Q: What is the target?

A: It is a DUF3836 domain-containing protein from an unclassified Dysgonomonas, possibly just one domain of it. The binder is an 89-residue minibinder.

Q: The target sequence is: MKTKTFILIAVLFSSVSLFSQQRGTIVYNNIDNTGSVTTKECIAVDKQTLAPLTKSTYIFDADGNKIEKVVYTWSNSGWVAKQKNEYQCASSNQLASLIYTEWNAEKGEWSDKSEYLLHTYNDGGEWVATSQMRIDNTITNLVTEK

The starting binder is: DDDDAEVEVTAKIPGLPKDVEVVLVEGDDIDIKDLKLDDDGTLRFKIKKKDIPKVLLLIKKKDDILNILKLLKDKNGNPTYTILKRKKQ

Computed backbone of the complex, before any changes:
């Protein structure tokens, strides 16, 4: 059954890590700050069955800026990667760029293609524009493909 | 008037096929509620007013990114959006 319900579930999993305030899920957070970076793991489970649903992992730099998020979904054999975001901050509260990459389940590896998003802000720190470009991550000397 | 007040965002995106996936790529620490895509290509959801400028959504089908939406506030503080243009390489 290919329905809109599947789409809604996928987006809810992306949002669930914020609070256990949502209907039918509980979120467990694990934070590790013993290394040169801080990592965080958020696991969402079904509130009634306690079955695992999604996991998000985060890496923060020494200044507390988020530099990576990876989202996983649960399968019978464990957590399977779904997508990752790689962040570069211009300041502690201002994201300069984002690289979005999906897991290729057929190949068992991250996709060759990513979406690169570059934000532009004015002097007051207000968003002005975002540039989007698809990039190829596997070529050492990048070759433009269309 | 309250930054914690929830508002409904409606985005009409022409030409969307069925079975698209909506992915939140910015604002993952944002509470987005009641997300749905109607048969006519209208995307609907609720968020807090304070979170509007933090949200960027990808709309995809399989390996194809169809649209990227940046949420904005208009001059009255109400939600609006723009669809990002992909630059050619």
């Amino acid at each position: 059954m290919k329905t809109k319900t599947f789409i809604l579930i996928a987006v809810l999993f992306s949002s669930v890590s914020l609070f256990s305030q949502q209907r039918g899920t509980i979120v467990y957070n694990n934070i590790d700050n013993t290394g040169s970076v801080t990592t965080k793991e958020c696991i969402a489970v079904d509130k009634q069955t306690l079955a695992p649903l999604t996991k998000s992992t985060y890496i923060f730099d020494a200044d507390g800026n988020k530099i990576e998020k990876v989202v996983y979904t649960w399968s019978n054999s464990g957590w399977v990667a779904k997508q990752k975001n790689e962040y570069q901050c211009a300041s502690s509260n201002q994201l300069a760029s984002l690289i979005y990459t999906e897991w290729n389940a057929e190949k068992g590896e991250w996709s060759d293609k990513s979406e690169y998003l570059l934000h532009t802000y004015n002097d007051g720190g207000e968003w002005v524009a975002t540039s989007q470009m698809r990039i190829d991550n596997t070529i050492t000397n990048l070759v433009t493909e269309k | 008037d309250d930054d914690d007040a929830e508002v409904e965002v409606t985005a009409k995106i022409p030409g969307l096929p069925k079975d698209v996936e909506v992915v939140l790529v910015e604002g993952d620490d944002i509470d987005i509620k009641d997300l749905k895509l109607d048969d006519d290509g209208t995307l609907r959801f609720k968020i807090k007013k304070k979170d509007i400028p933090k949200v960027l959504l990808l709309i995809k089908k399989k390996d194809d990114i169809l649209n990227i939406l940046k949420l904005l506030k208009d001059k009255n503080g109400n939600p609006t959006y723009t669809i990002l243009k992909r630059k050619k390489q």

Where does it sit?

A: It lies across target strands that offer nonpolar and aromatic side chains, including Leu98, Tyr100 and Leu117, along with charged ones such as Lys82, Glu102 and Glu115. Trp127 contributes from a loop. All structures and binding effects here are computed, not measured. Each round is compared with the parent, the best design up to that point.

Q: Round 1 makes Val23Ile/Lys70Leu in the binder. Val23 rests on the target's Tyr100, and Lys70 on its Trp127. What happens?

A: Predicted binding is much weaker, and no reliable pose emerges. Either bulkier branch might disturb the fit against an aromatic ring, but their effects cannot be separated.

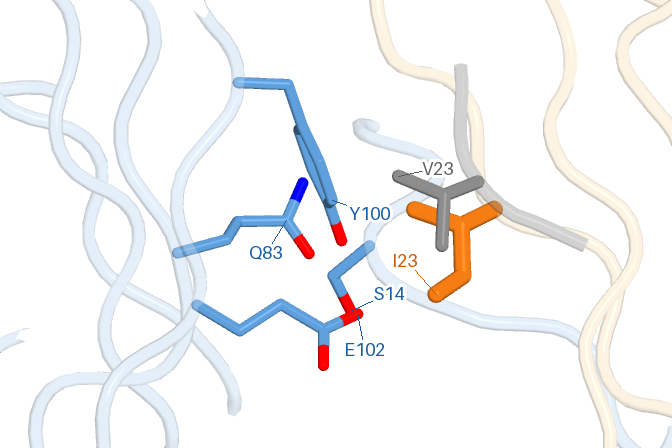
Val23Ile near the target's Gln83, Tyr100 and Glu102, with the old side chain gray, the new one orange and target residues blue. Each close-up shows one of several predicted models, with close polar atoms joined by dashes; the description keeps to bonds found in a majority of the models.

Q: Round 2 tries Asp19Phe, at a binder strand position with no steady target contact.

A: The calculation disfavors it, and the binder's placement becomes uncertain. The contacts do not explain why, though an exposed aromatic ring is often a poor replacement for a soluble carboxylate.

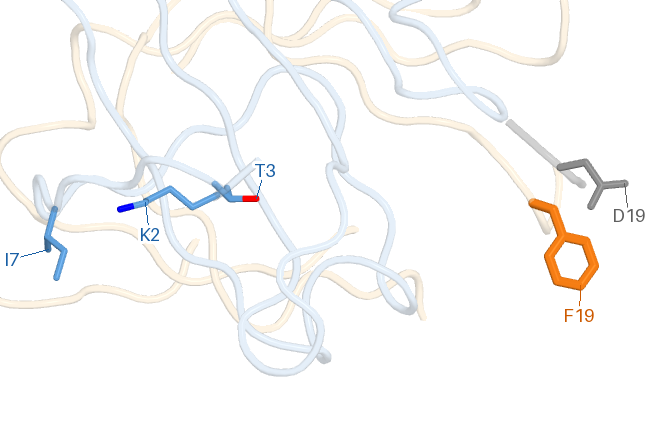
Asp19Phe with the target's Lys2, Thr3 and Ile7.

Q: What about Val25Ile in round 3? This strand residue lies against the target's Leu98 and Tyr100.

A: The modelled interface improves, and this becomes the parent. The pose shifts, with Ile25 still on Tyr100 and its backbone now hydrogen-bonded to the target's Asn85. Isoleucine keeps valine's strand-friendly branching, and its extra carbon may seat the strand better.

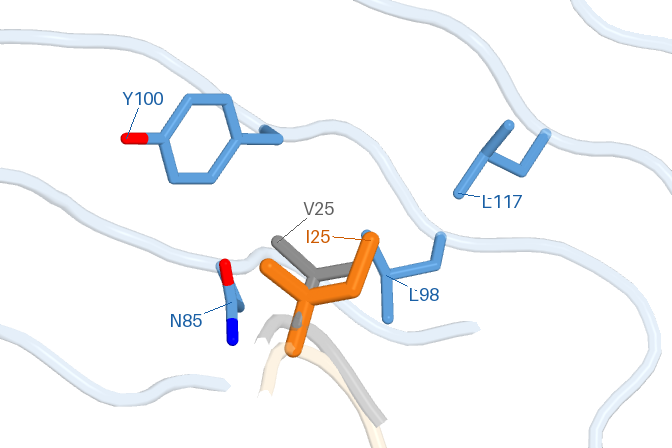
Val25Ile among the target's Asn85, Leu98, Tyr100 and Leu117.

Q: Round 4 is Glu26Tyr. The glutamate touches the target's Leu95 and Leu98 and hydrogen-bonds to His119.

A: The predicted loss is large, with no dependable pose. Tyrosine can hydrogen-bond too, but its rigid, neutral ring probably cannot stand in for a flexible chain ending in a carboxylate.

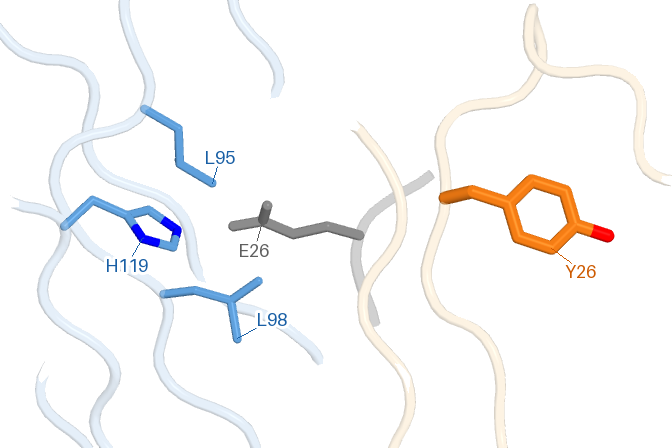
Glu26Tyr, overlaid on the parent's pose, with the target's Leu95, Leu98 and His119.

Q: In round 5, Thr82Phe alters a binder strand residue that just grazes the target's Trp127.

A: Predicted affinity falls sharply, and the complex cannot be modelled with confidence. Aromatic rings can stack, but there may be no room for another one here.

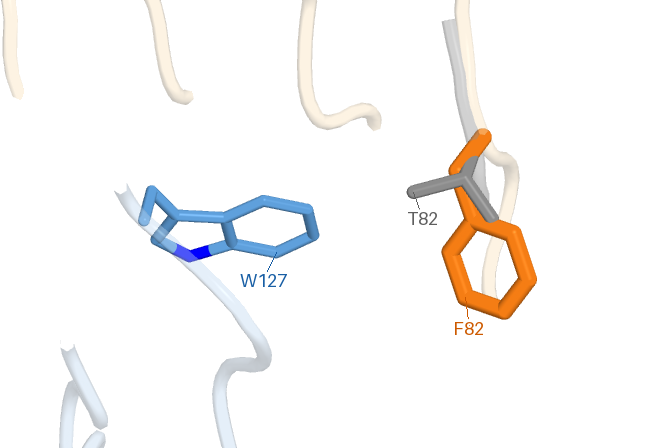
Thr82Phe, overlaid on the parent's pose, beside the target's Trp127.

Q: Round 6 combines Glu21Lys/Lys60Gln. Glu21 forms a salt bridge with the target's Lys82. Lys60 forms one with Glu102 and hydrogen-bonds to Tyr100.

A: The modelled interface deteriorates badly, leaving no trustworthy pose. Lys21 would face a like charge, and neutral Gln60 cannot make a salt bridge. Either or both could be responsible.

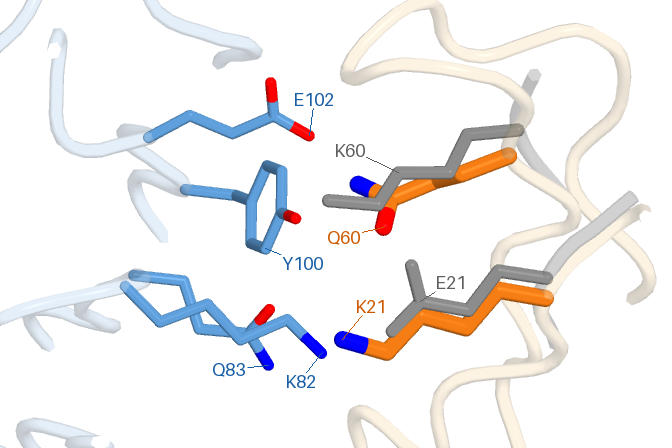
Glu21Lys/Lys60Gln, overlaid on the parent's pose, with the target's Lys82, Gln83, Tyr100 and Glu102.

Q: And Asp31Ser/Lys60Glu in round 7? Asp31 is in a binder loop without steady target contact, while Lys60 engages Tyr100 and Glu102.

A: The pair is strongly disfavored by the calculation, and the pose is unresolved. Repulsion between Glu60 and the target's Glu102 is a plausible cause, although Ser31 may contribute.

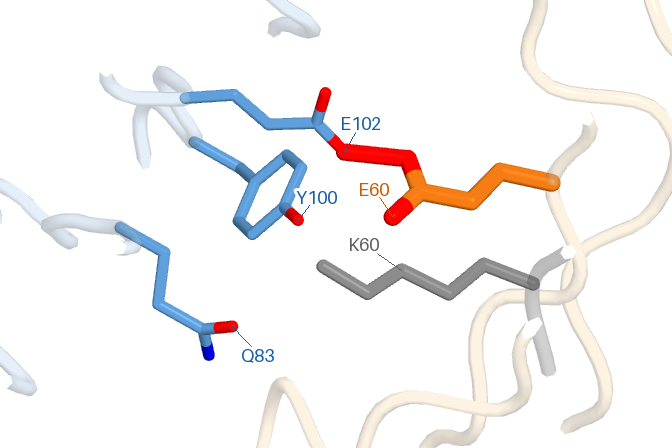
Lys60Glu with the target's Gln83, Tyr100 and Glu102.

Q: Round 8 makes Glu26Ala, at the residue that meets the target's Leu95, Leu98 and His119.

A: Predicted binding is far weaker, without a reliable placement. Since a small side chain fares as poorly as tyrosine, crowding is unlikely to be the whole story. Glutamate's reach and polar tip probably matter.

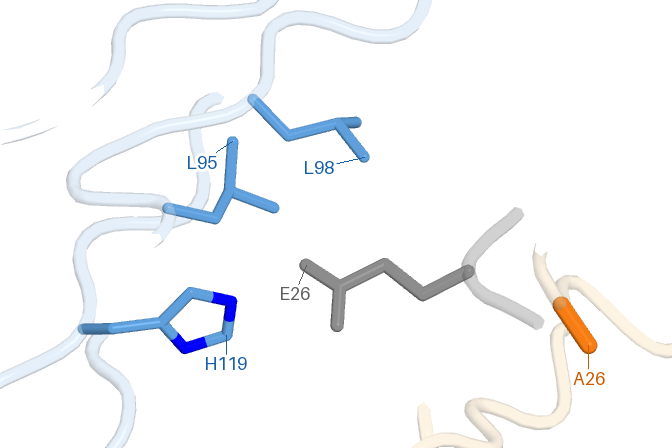
Glu26Ala, overlaid on the parent's pose, with the target's Leu95, Leu98 and His119.

Q: Round 9 brings Lys46Ser, on a binder strand where the lysine has no steady partner on the target.

A: Predicted affinity is essentially unchanged, so the parent stays. The pose shifts, but serine finds no partner either, consistent with a position outside the interface.

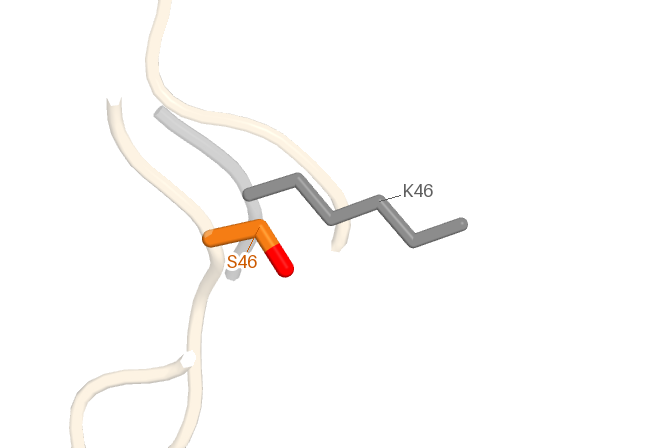
Lys46Ser, with no target residue close enough to be drawn.

Q: Round 10 is Lys60Asn alone. How does replacing the partner of the target's Tyr100 and Glu102 turn out?

A: It gives a large predicted loss and no credible pose. Asparagine is short and neutral, so it likely cannot replace the link to Glu102. This isolates position 60, and suggests that losing the lysine could suffice to explain rounds 6 and 7.

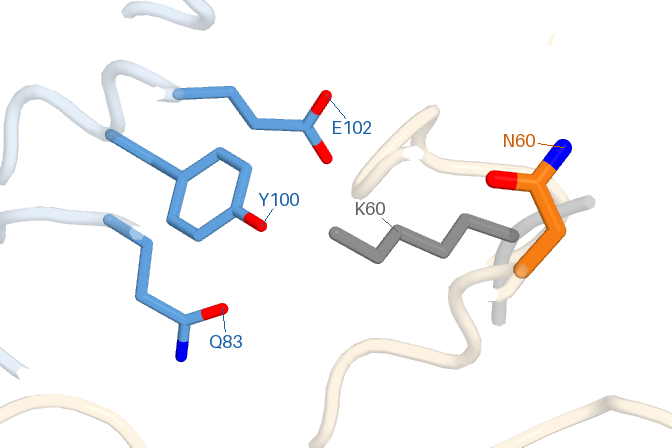
Lys60Asn, overlaid on the parent's pose, with the target's Gln83, Tyr100 and Glu102.

Q: Round 11 pairs Lys33Asn/Leu35Met in a binder loop. Neither residue steadily touches the target in the parent.

A: Predicted affinity rises, and both substitutions join Ile25 in the parent. In a shifted pose, Met35 nestles against the target's Leu18, while Asn33 has no steady contact. Methionine's longer, flexible chain may help it reach that nonpolar partner, but neither substitution is tested alone.

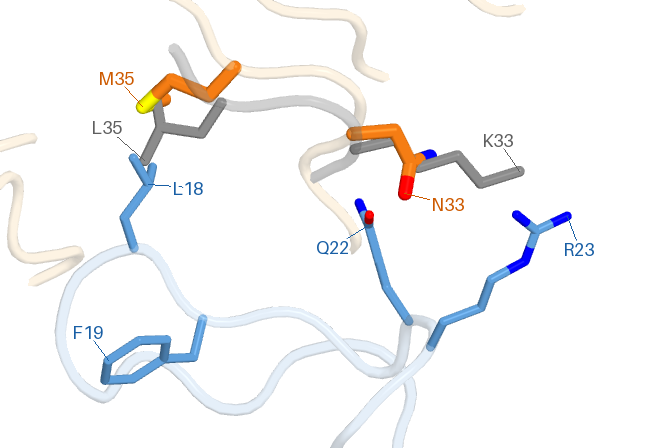
Lys33Asn/Leu35Met with the target's Leu18, Phe19, Gln22 and Arg23.

Q: What does Leu24Asn do in round 12? This binder strand residue only brushes the target's Lys69.

A: The modelled interface deteriorates greatly. Asn24 makes no steady contact, and the pose shifts. Binder Glu26 leaves Leu98, Ile65 leaves Tyr100, and Lys87 loses a hydrogen bond to Ser131. New contacts with the target's Lys66, Trp127 and Gln132 evidently do not compensate. Asparagine suits strands poorly, so leucine may be supporting the binder's own structure.

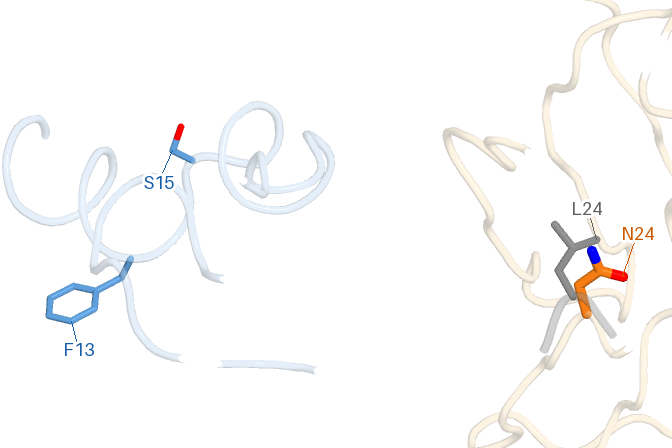
Leu24Asn with the target's Phe13 and Ser15.

Q: Round 13 tries Asp31Asn, at a loop position that has no steady target contact.

A: Predicted binding stays about the same, and the parent is kept. The pose moves, but Asn31 also lacks a partner. The negative charge seems dispensable in this parent.

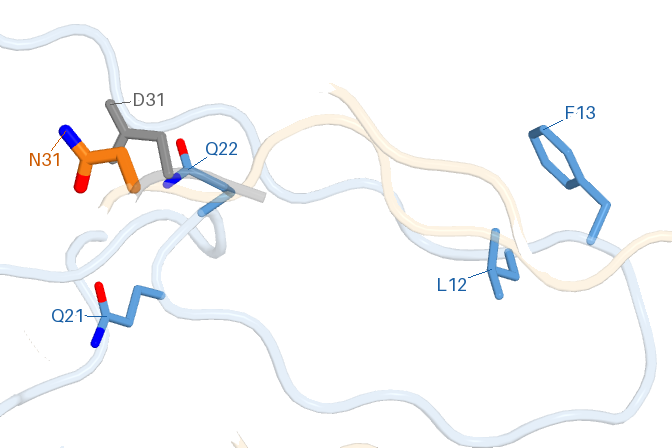
Asp31Asn with the target's Leu12, Phe13, Gln21 and Gln22.

Q: Round 14 is Asp31Glu/Leu72Ile. Asp31 still has no steady partner, and the strand residue Leu72 leans on the target's Trp127.

A: The pair yields a predicted gain and is carried forward. Glu31 lightly touches the target's Ile7, and Ile72 stays on Trp127. As the pose shifts, binder Thr82 also settles on Trp127, Asp28 hydrogen-bonds to Tyr58 and Arg86 lies against Arg134, while Lys87 loses its bond to Ser131. A better fit around the tryptophan is one possible reason, but neither substitution can be credited alone.

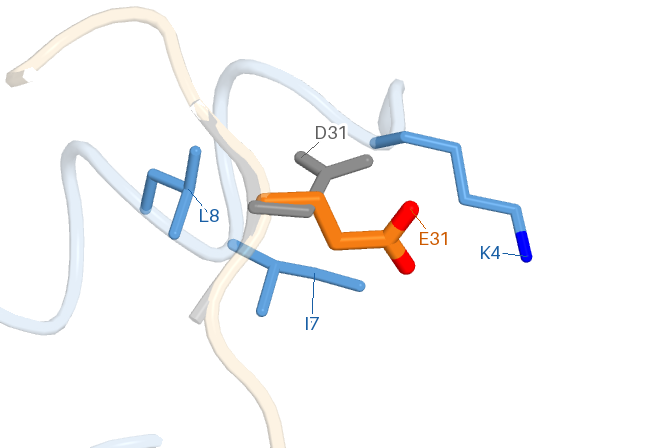
Asp31Glu, with the old binder overlaid on the new pose, near the target's Lys4, Ile7 and Leu8.

Q: Round 15 makes Glu31Ile/Leu58Lys. Glu31 skims the target's Ile7, and Leu58 sits in a strand against Tyr100.

A: Predicted affinity drops steeply. The binder adopts a different pose in which neither new residue has steady target contact. Losing the contact with Tyr100 may matter, as may putting a nonpolar residue in the loop.

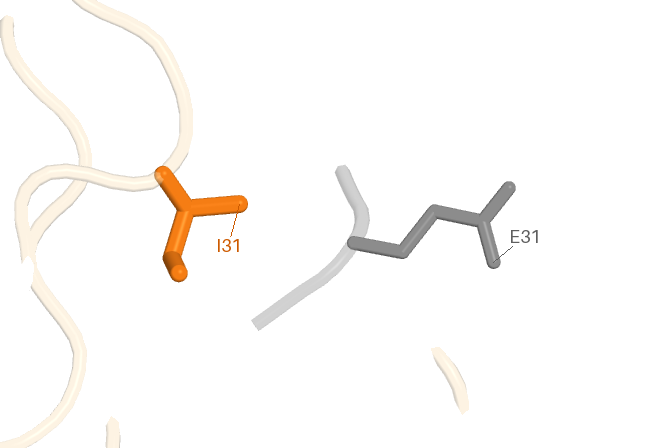
Glu31Ile, with the old binder overlaid on the new pose and no target residue close enough to be drawn.

Q: How about Ile68Arg in round 16? This strand isoleucine contacts the target's Leu117 and Gln132.

A: The calculation strongly disfavors it. Arg68 keeps Gln132 and gains a salt bridge with Glu115, but leaves Leu117, which binder Leu56 now touches. In the shifted pose, Ile25's backbone bond moves from Tyr87 to Asn85, and Lys60 loses its hydrogen bonds to Gln83 and Tyr100. The new salt bridge apparently cannot repay the disturbed fit.

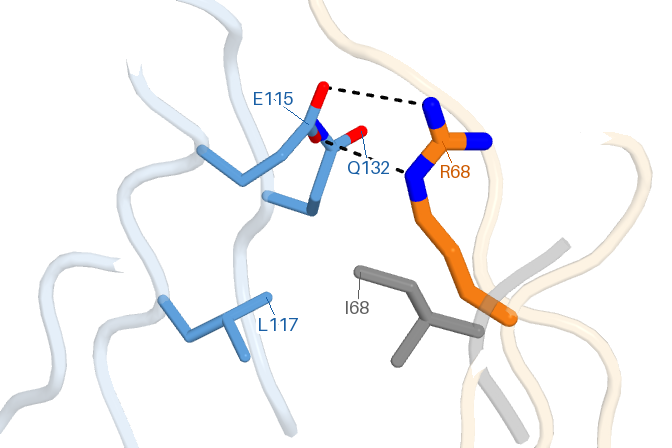
Ile68Arg with the target's Glu115, Leu117 and Gln132.

Q: Round 17 combines Glu26Ala/Lys36Gln. Glu26 lies against the target's Leu95, Leu98 and His119, hydrogen-bonding to the histidine. Lys36 has no steady contact.

A: The predicted loss is severe, and no pose is dependable. Ala26 alone does similar damage in round 8, so it is the likelier cause.

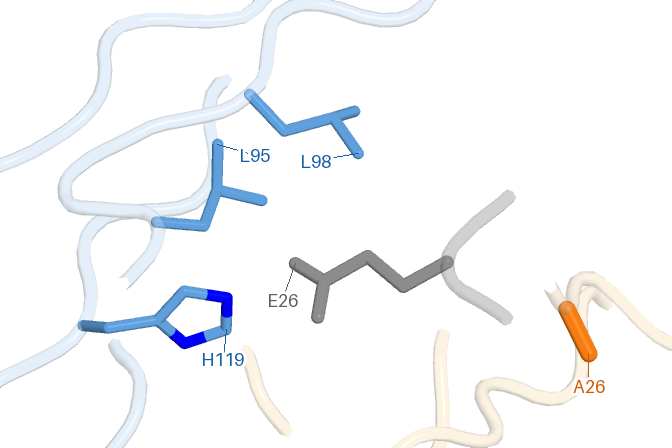
Glu26Ala, overlaid on the parent's pose, with the target's Leu95, Leu98 and His119.

Q: Round 18 tries Glu26Leu, replacing the glutamate beside those same target leucines and His119.

A: Predicted binding is much weaker, and the placement is uncertain. Leucine might seem to suit the nonpolar neighbors, but its side chain cannot hydrogen-bond. Together with tyrosine and alanine, it points to a need for the carboxylate.

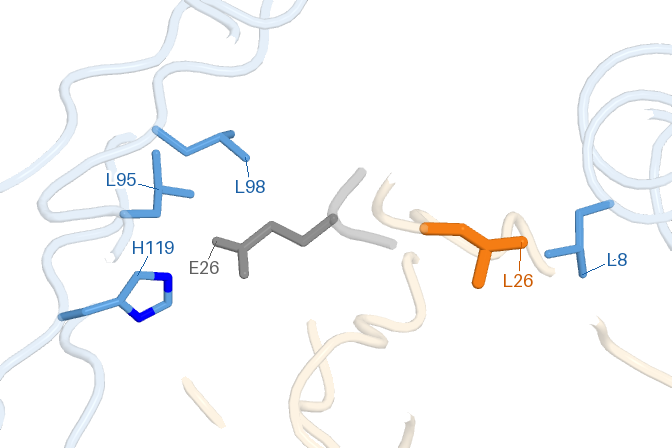
Glu26Leu, overlaid on the parent's pose, with the target's Leu8, Leu95, Leu98 and His119.

Q: Round 19 is Leu58Glu, at the strand residue resting on the target's Tyr100.

A: The modelled interface improves, giving a new parent. Glu58 stays against Tyr100 and adds a hydrogen bond to it, despite the like charge of the target's Glu102 nearby. The pose shifts: binder Glu6 forms a salt bridge with Arg23, and the backbones of Lys18 and Val20 pair with Ser15. Meanwhile Ile25 loses Leu98 and its bond to Tyr87, and Glu26 loses its bond to His119. Glutamate may suit the tyrosine by meeting both ring and hydroxyl, though the distant changes could matter as much.

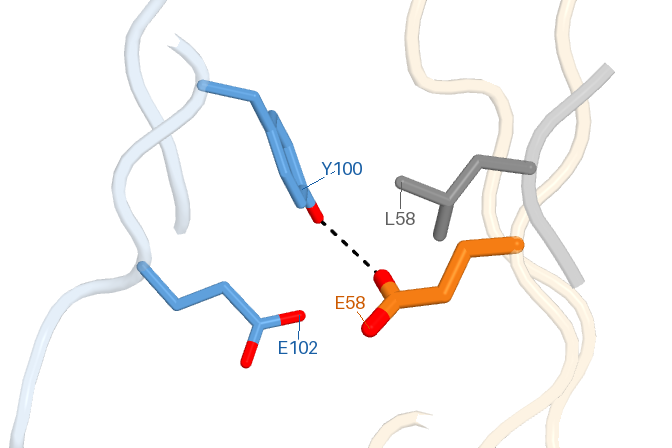
Leu58Glu with the target's Tyr100 and Glu102.

Q: Which design is best overall?

A: The round 19 design, carrying Val25Ile/Asp31Glu/Lys33Asn/Leu35Met/Leu58Glu/Leu72Ile. Its predicted binding is far stronger than the starting binder's, and its interface is modelled with confidence.

Its sequence is: DDDDAEVEVTAKIPGLPKDVEVVLIEGDDIEINDMKLDDDGTLRFKIKKKDIPKVLLEIKKKDDILNILKLIKDKNGNPTYTILKRKKQ

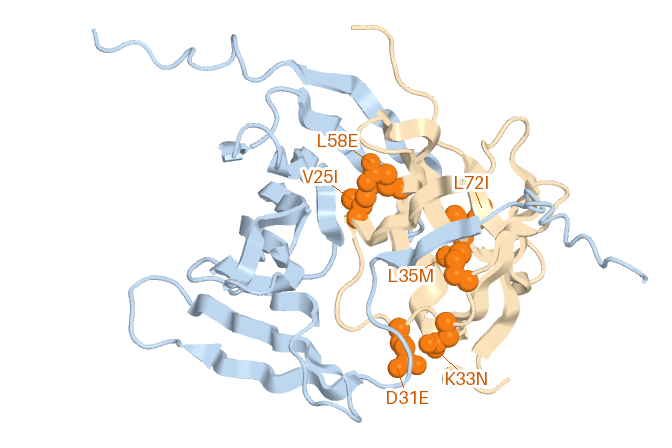
The whole final complex, with the target pale blue, the binder pale orange and side chains that differ from the start as orange spheres.

Q: So what does this target want from a binder?

A: The predictions favor a binder strand that carries much of the interface. In the final model, the backbones of binder Val20, Val22 and Leu24 pair with the target's Ser15, Ser17 and Phe19, while Met35 covers Val16 and Leu18. Strand-friendly nonpolar residues are favored at 24 and 25, with Ile25 on Tyr100.

They also favor precisely placed charges. Lys60 pairs with the target's Glu102, and Glu58 hydrogen-bonds to Tyr100. Glu26 ends up with new partners, the target's Lys66, Asn85 and Tyr87, so its value probably lies in polar bonding more broadly than in His119 alone. Binder Glu21 facing Lys82, and Asp28 facing Lys66 and Lys69, complete the pattern, though neither is tested alone.

Elsewhere, compact side chains fit the models: Ile68 on the target's Gln132, and Ile72 and Thr82 around Trp127. The calculation argues against replacing Glu26 or Lys60, and against phenylalanine at 19 or 82, asparagine at 24 and arginine at 68. Binder positions 31 and 46 appear to tolerate some polar alternatives.